# Designing an antibody Fv against a Planctomycetota Hpt domain

This site asks a binder to cover oily and charged side chains at once. On the target, an Hpt domain protein from Planctomycetota, a mostly helical surface mixes methionines (M21, M22, M27, M31, M72) with arginines (R20, R30, R34, R64). Methionines generally suit nonpolar neighbours, while arginines offer both a stem to lean on and a charged tip that needs water or a polar partner.

Target sequence: MTSTTTTNSSIIDYDELIDRMMGSAAMASRMLKRFVETARVDCDDLESTVRLGDKSTLSSLAHRHKGTARTMAMPRVAEVAAELERRAHSDSTSELLGLVDELRQLHGEVSRIEEIGLSNLPCNQGREE

Starting Fv: VH: EVQLVESGGGLVQPGGSLRLSCAASGFIKSKPAMHWVRQAPGKGLEWVGLIKPGEPSPIYDPKFQDRATISADNSKNTAYLQMNSLRAEDTAVYYCARAFFVNFGYWGQGTLVTVSS VL: DIQMTQSPSSLSASVGDRVTITCRASRDDPWVYNWYQQKPGKAPKVLIYYAEFLAEGVPSRFSGSGSGTDYTLTISSLQPEDFATYYCLQGDDDPYTFGQGTKVEIK

Predicted complex (target, then binder):
């Protein structure tokens, strides 16, 4: 089977997500919906914390976001959150806001996938399970 | 469906060894890690260690690291736990379990190891 | 290492009671918490994935909540089949850690 899952897998790794949900596509979809519903608030909290200069809280919030993204098999989101965590104490406000903007862009991609539906993506419809 | 069956339990003398097997069937494409978890009579669950497909080294709870060996034979879909230098406190039901990330969704029924003279 | 403190260690309750079990990690960055039920002589069974998501076939009287370091399992109306021992699990990096367990007994 020829697939474009490599491109879509760089934002959500579908096989990994499904396995973490014990093979339940319904559970994966429910968790994705929850993730999307909270993503804007999470990014707003990160941005506010950057602007306040509270680097310890920023590191903690970024760490939690990284964990949630790893649970959802979203390696690109997790990578940006990990960078935000690592650079929280060293980078300028402008640089840190740039990382928050990257997170917002990635969450835009995730929201579109949630609207389409995981099982309705072209790369996932041909799967035999 | 995923099924896990442990075997190799029984009575062992102090200072002896256990060698347990976990036969798996109904595989999932992602090749989840195989874990060993034990439970002494009347006590809680205790994680022993894991082996991940495609990674060279098992990972252990530090208290077992000197006496435990976890291995796998992918051609037989079987994982193994060997522990040496057994003591009475090693008496337990030993479970194998498949974990996807942190989710232990599939467990075997367990095999009892009794360490007694 | 992550340390898990589960409370209470046991409780007695009547059918119909609301039961709450709490699990606290030693750090505020746990990645995932799961809840397990174990009946005597049986392997554990997953109830709650990832702090709040009910596993398939688990009755809706079970719910999970929490974030950071504090997580709860709630049984809204205890039933006879719910008398068991309950465990939380947190696995982030290695090693994996179970809570000490909470035995729920019929009053």
């Amino acid at each position: 089977m020829t697939s474009t899952t490599t491109t879509n897998s760089s934002i959500i790794d579908y096989d990994e997500l499904i396995d973490r949900m014990m093979g339940s596509a319904a559970m994966a979809s429910r968790m994705l919906k929850r993730f999307v519903e909270t993503a804007r608030v999470d990014c707003d909290d990160l941005e506010s914390t950057v602007r306040l200069g509270d680097k310890s809280t920023l590191s903690s919030l970024a760490h939690r976001h990284k964990g949630t993204a790893r649970t959802m098999a979203m390696p690109r989101v997790a990578e940006v959150a990990a960078e935000l965590e690592r650079r929280a104490h060293s980078d300028s406000t402008s640089e840190l806001l740039g990382l928050v903007d990257e997170l917002r862009q990635l969450h835009g991609e995730v929201s579109r996938i949630e609207e389409i539906g995981l099982s309705n993506l072209p790369c996932n419809q041909g799967r035999e399970e | 469906e995923v099924q896990l069956v442990e075997s190799g339990g029984g009575l062992v003398q102090p200072g002896g060894s256990l060698r347990l097997s976990c036969a798996a069937s109904g595989f999932i494409k992602s090749k989840p890690a195989m874990h060993w978890v034990r439970q002494a009579p009347g006590k809680g669950l205790e994680w022993v260690g894991l082996i991940k497909p495609g990674e060279p080294s098992p990972i252990y709870d530090p208290k077992f690291q000197d006496r435990a060996t976890i291995s796998a034979d992918n051609s037989k879909n079987t994982a193994y736990l060997q522990m040496n230098s057994l003591r009475a406190e090693d008496t337990a039901v030993y479970y194998c379990a498949r974990a996807f990330f942190v989710n232990f969704g599939y467990w075997g029924q367990g095999t009892l190891v009794t360490v007694s003279s | 290492d992550i340390q898990m403190t589960q409370s209470p260690s046991s409780l007695s309750a009547s059918v119909g009671d609301r039961v709450t079990i709490t699990c606290r990690a030693s750090r505020d960055d746990p990645w995932v918490y799961n809840w397990y039920q174990q009946k005597p002589g049986k392997a554990p069974k997953v109830l709650i994935y990832y702090a709040e998501f009910l596993a398939e076939g688990v009755p809706s009287r079970f719910s999970g909540s929490g974030s950071g370091t504090d997580y709860t399992l709630t049984i809204s109306s205890l039933q006879p089949e719910d008398f068991a021992t309950y465990y939380c699990l947190q696995g982030d990096d290695d090693p994996y850690t179970f809570g000490q367990g909470t035995k729920v007994e019929i009053k």

Binder residues carry H: (heavy chain) or L: (light chain) and are numbered sequentially along each chain; unprefixed residues are the target's. All structures and binding effects here come from calculation, not experiment. Each mutant is made from, and compared with, the best design so far.

## 1. H:F100I and L:L54H

This pair is predicted to be neutral and is not kept. In CDR-H3, H:F100 rests against D19, R20 and M22; the smaller isoleucine retains D19 and M22. L:L54 only grazes M27 and R30, and histidine makes no lasting contact. H:S30 also loses some contact with D19. These losses appear tolerable together.

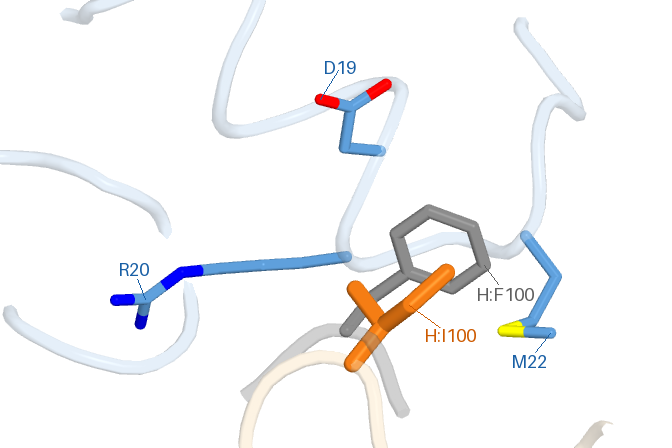
H:F100I beside D19, R20 and M22, with the old side chain gray, the new one orange and target residues blue. The close-ups each come from a single predicted structure, whose polar contacts are dashed; the description keeps to bonds found in a majority of the models.

## 2. H:K29H and L:W31E

These edits are predicted to diminish binding. H:K29 has no stable contact, and L:W31, in CDR-L1, just brushes T71. The mutant cannot be placed reliably, and such sparse original contacts do not explain the decline.

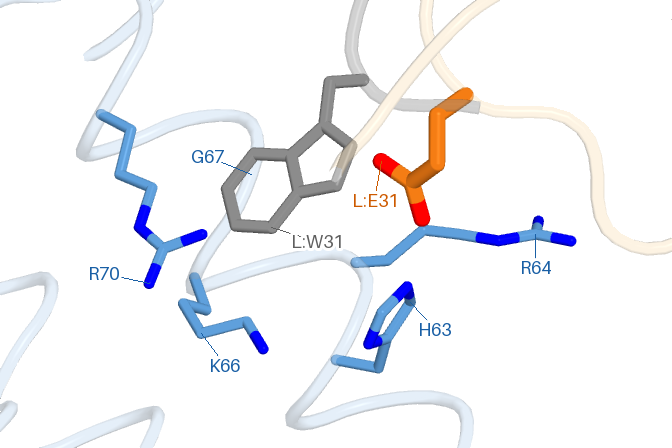
L:W31E with H63, R64, K66, G67 and R70.

## 3. H:F101I and L:F53V

The combination is predicted to be deleterious. H:F101 lies against R20 and T71, and L:F53 against M31 and R34. The new pose is uncertain, but two smaller, branched side chains may cover arginine and methionine less well than flat rings do.

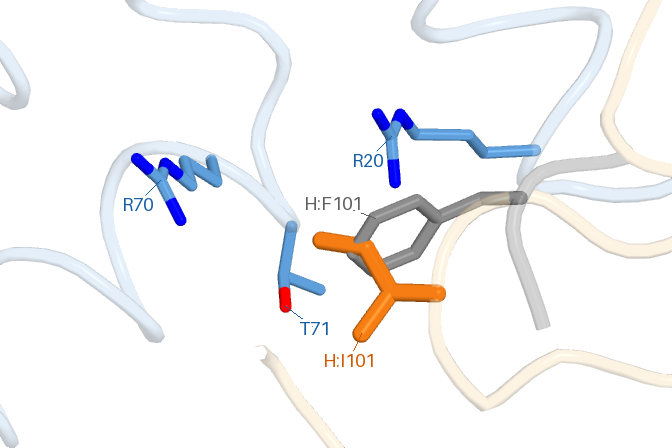
H:F101I near R20, R70 and T71.

## 4. H:F100Y and L:Y50W

Predicted binding diminishes with this mutant. Both edits enlarge interface rings: H:F100 meets D19, R20 and M22, while L:Y50 meets M21, M31 and T71. Crowding is plausible, though no dependable pose emerges to show it.

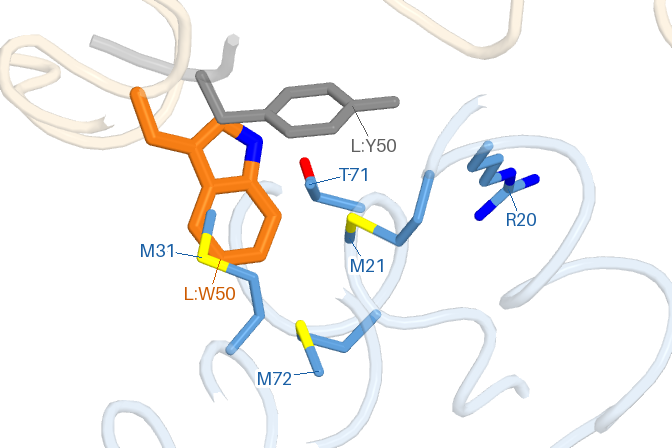
L:Y50W among R20, M21, M31, T71 and M72.

## 5. L:F53Y and L:A55S

Together these CDR-L2 edits are predicted to be deleterious. Each adds a hydroxyl near a methionine, since L:F53 touches M31 and R34, and L:A55 skims M27. With the mutant's placement unresolved, neither hydroxyl can be singled out.

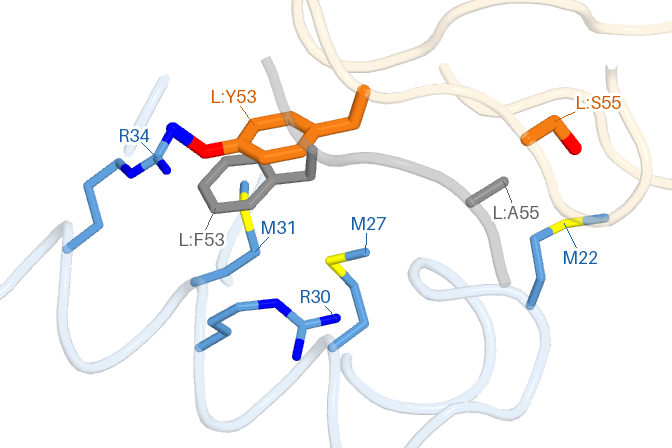
L:F53Y and L:A55S with M22, M27, R30, M31 and R34.

## 6. H:G54R and L:P30S

This mutant is predicted to boost binding and becomes the best design so far. H:54 makes no steady contact as either residue, whereas L:S30 reaches G67, which the proline did not. L:D28 gains contact with R64 and L:Y50 with M27, while H:Y106 leaves M22 and H:S30 loses its backbone hydrogen bond to D19. Removing proline may let CDR-L1 settle differently, but the edits are not tested separately.

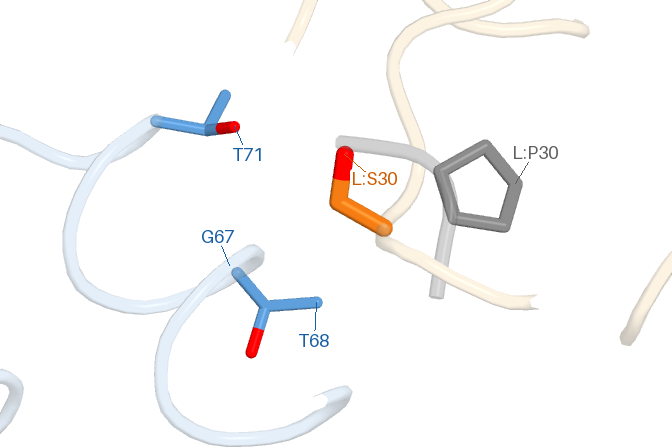
L:P30S near G67, T68 and T71, with the old binder laid onto the new pose.

## 7. H:K29N and L:W31H

The pair is predicted to be strongly deleterious. H:K29 hardly touches E129, but L:W31 now nestles among M31, R34, F35, T68 and M72. A smaller, more polar histidine would probably fill this largely nonpolar patch poorly, although the mutant has no trustworthy pose.

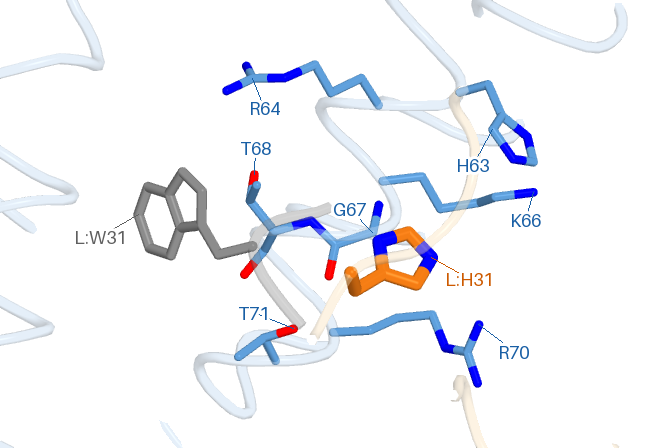
L:W31H laid onto the earlier design's pose, with H63, R64, G67, T68, R70 and T71.

## 8. H:F100P and L:Y33L

These edits are predicted to be beneficial, and both are carried forward. Proline keeps the phenylalanine's contacts with D19 and M22, so an aromatic ring seems unnecessary there. L:33 has no lasting target contact before or after.

Elsewhere, the L:S30 backbone gains a hydrogen bond to R34, and L:R27 settles against R64 despite their like charges. Three contacts go: L:D28 packing against R64, the L:D29 hydrogen bond to H63, and L:Y49 against M27. The predicted gain may come indirectly, from reshaped loops.

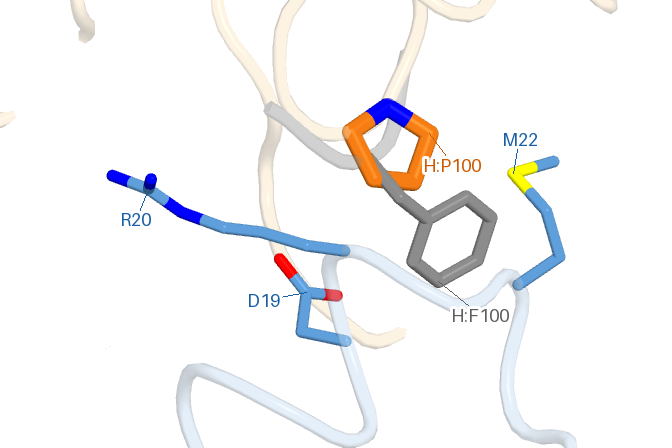
H:F100P beside D19, R20 and M22.

## 9. H:P100H and L:W31K

Binding is predicted to diminish sharply. Histidine replaces the compact proline against D19 and M22, and charged lysine replaces the tryptophan against M31, R34, F35, T68 and M72. No reliable pose results. Lysine seems ill suited to nonpolar neighbours and a positive R34, but either edit could contribute.

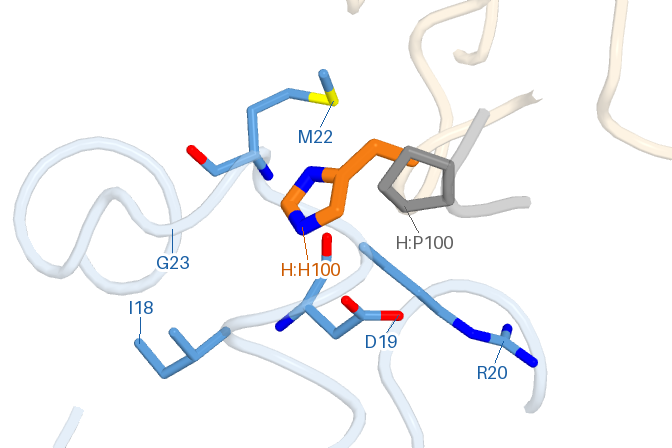
H:P100H laid onto the earlier design's pose, with I18, D19, R20, M22 and G23.

## 10. L:D28S and L:Y49L

This mutant is predicted to be deleterious. In the best design so far, L:D28 holds R64 through a salt bridge and a backbone hydrogen bond; uncharged serine keeps neither. Framework position L:49 trades M22 for M27, while H:P100 leaves M22 and L:R27 leaves R64. Losing both the charge pair and coverage of M22 could explain the result.

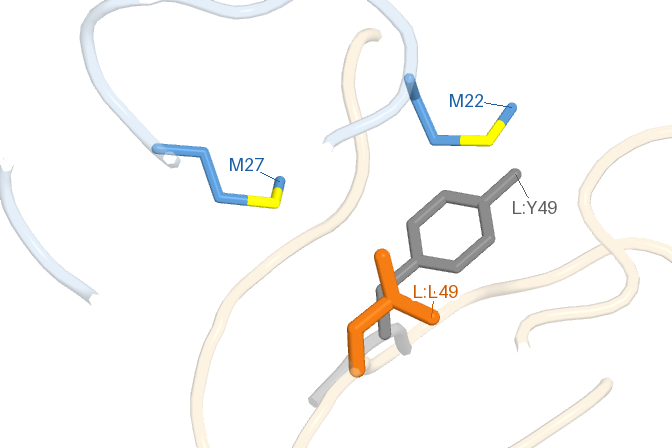
L:Y49L with M22 and M27.

## 11. H:S30M and L:F53Y

The predicted effect is neutral, so neither edit is retained. H:S30 exchanges its hydrogen bond to D19 for methionine packing. L:F53 lies against M27, R30 and M31; tyrosine gives up M31 but adds a hydrogen bond to R30. These trades may balance. The decline in mutant 5 could therefore reflect L:A55S or the earlier background.

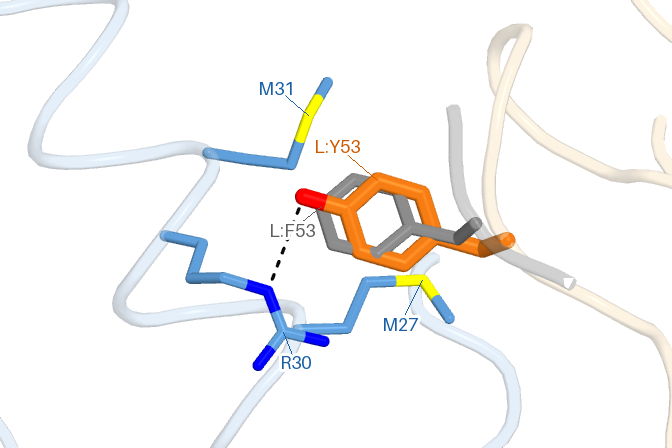
L:F53Y beside M27, R30 and M31.

## 12. H:N103Y and L:W31H

A large loss of binding is predicted. H:N103 hydrogen-bonds to the R20 backbone and touches M22, an arrangement bulky tyrosine may not reproduce. L:W31H again removes the large ring from the patch around F35. The pose is uncertain, and the similar fall in mutant 7 points toward the shared edit without clearing H:N103Y.

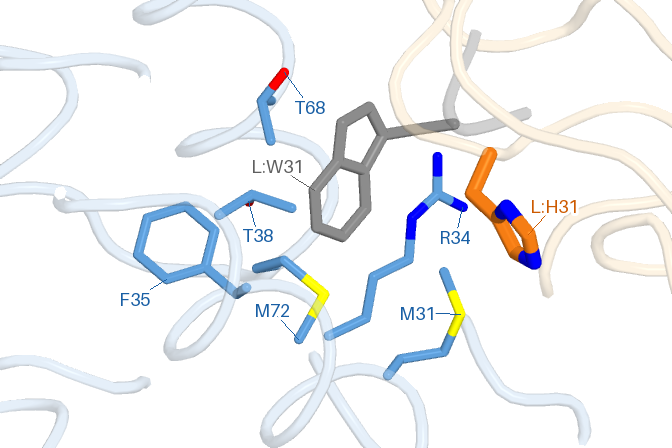
L:W31H laid onto the earlier design's pose, with M31, R34, F35, T38, T68 and M72.

## 13. H:K31R and H:G105K

This pair is predicted to boost binding and gives a new best design so far. H:31 forms no steady contact either way. H:G105 has none either, but lysine there reaches M22, presumably through its hydrocarbon stem. Extra coverage of M22 is the visible change, though an indirect contribution from H:K31R remains possible.

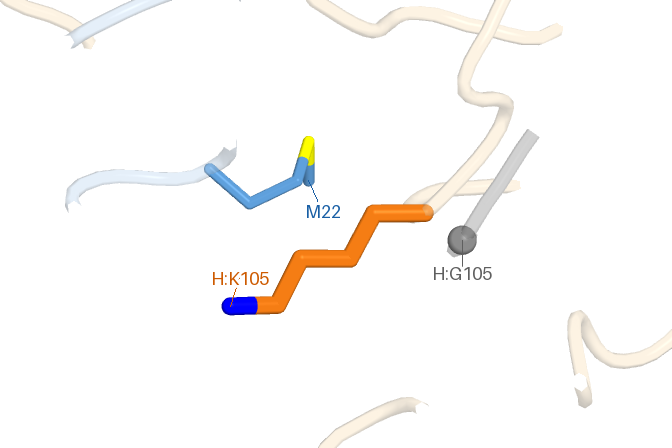
H:G105K next to M22.

## 14. H:F101Y and L:V32L

These edits are predicted to diminish binding greatly. H:101 rests on R20 with or without the added hydroxyl, and L:32 loses only a glancing contact with T71. Such small contact changes do not account for the drop.

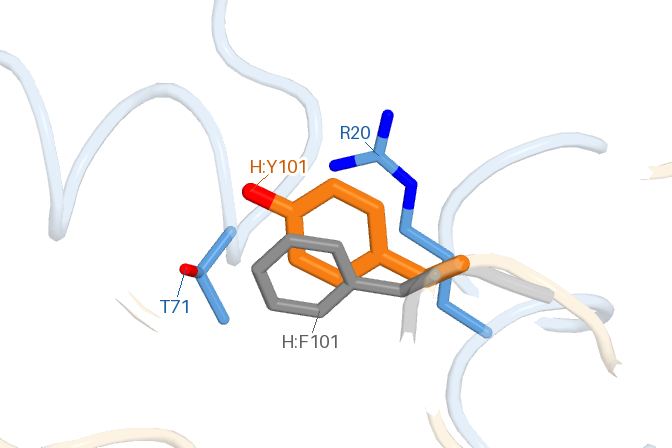
H:F101Y with R20 and T71.

## 15. H:F101Y and L:G91L

The mutant is predicted to be strongly deleterious. Tyrosine keeps R20 and adds E16 and D19, while L:91 has no stable target contact as glycine or leucine. More contact evidently need not help. H:F101Y, shared with mutant 14, is suspect, but both partner edits add bulk that could disturb the Fv itself.

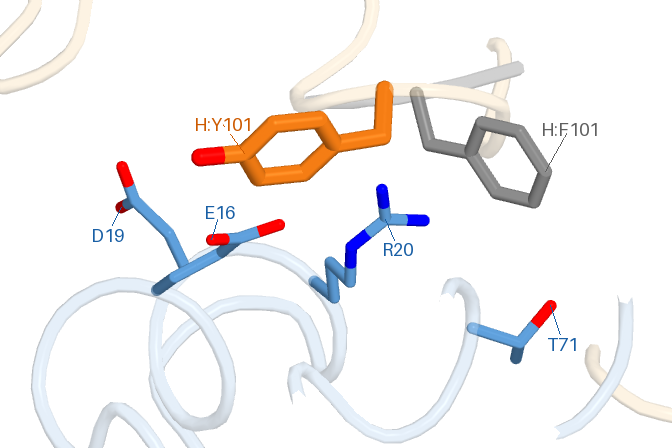
H:F101Y among E16, D19, R20 and T71.

## The final design

Mutant 13 is the overall best, carrying H:K31R, H:G54R, H:F100P, H:G105K, L:P30S and L:Y33L. It is predicted to bind far better than the starting Fv, with moderate confidence in the modelled interface.

Final Fv: VH: EVQLVESGGGLVQPGGSLRLSCAASGFIKSRPAMHWVRQAPGKGLEWVGLIKPREPSPIYDPKFQDRATISADNSKNTAYLQMNSLRAEDTAVYYCARAPFVNFKYWGQGTLVTVSS VL: DIQMTQSPSSLSASVGDRVTITCRASRDDSWVLNWYQQKPGKAPKVLIYYAEFLAEGVPSRFSGSGSGTDYTLTISSLQPEDFATYYCLQGDDDPYTFGQGTKVEIK

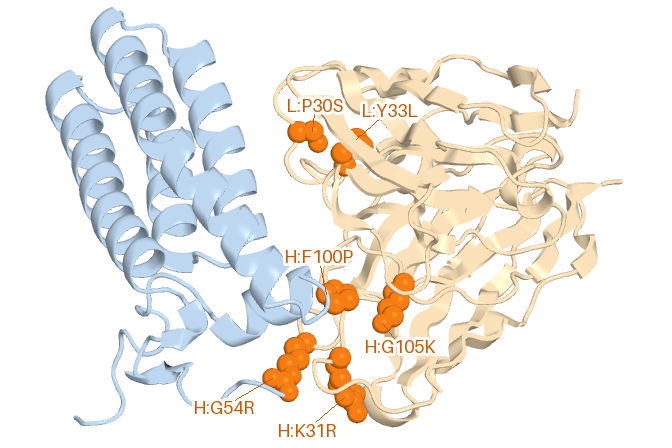
The whole final complex, with the target pale blue, the binder pale orange and side chains that differ from the start as orange spheres.

## What the predictions favor

The predictions favor aromatic coverage of the methionine-rich surface: tryptophan at L:31 against M31, F35 and M72, tyrosine at L:50 against M21, M27 and M31, and phenylalanine, or possibly tyrosine, at L:53. They favor surrounding M22 with a compact proline at H:100, a long lysine at H:105 and tyrosine at L:49, while keeping phenylalanine at H:101 against R20.

Polar partners complete the modelled interface. Acidic L:D28 and L:E52 pair with R64 and R30, and L:D93 hydrogen-bonds to H63. H:N103 bonds to the R20 backbone, H:S30 to D19, and the L:S30 backbone to R34.

The clearest thing to avoid is a smaller polar or charged residue at L:31. Predictions also disfavor mutants that replace H:F101, put polar rings at H:100, enlarge L:Y50, or remove the L:D28 charge along with the L:Y49 ring. Because every edit comes paired, these preferences at individual positions remain inferences.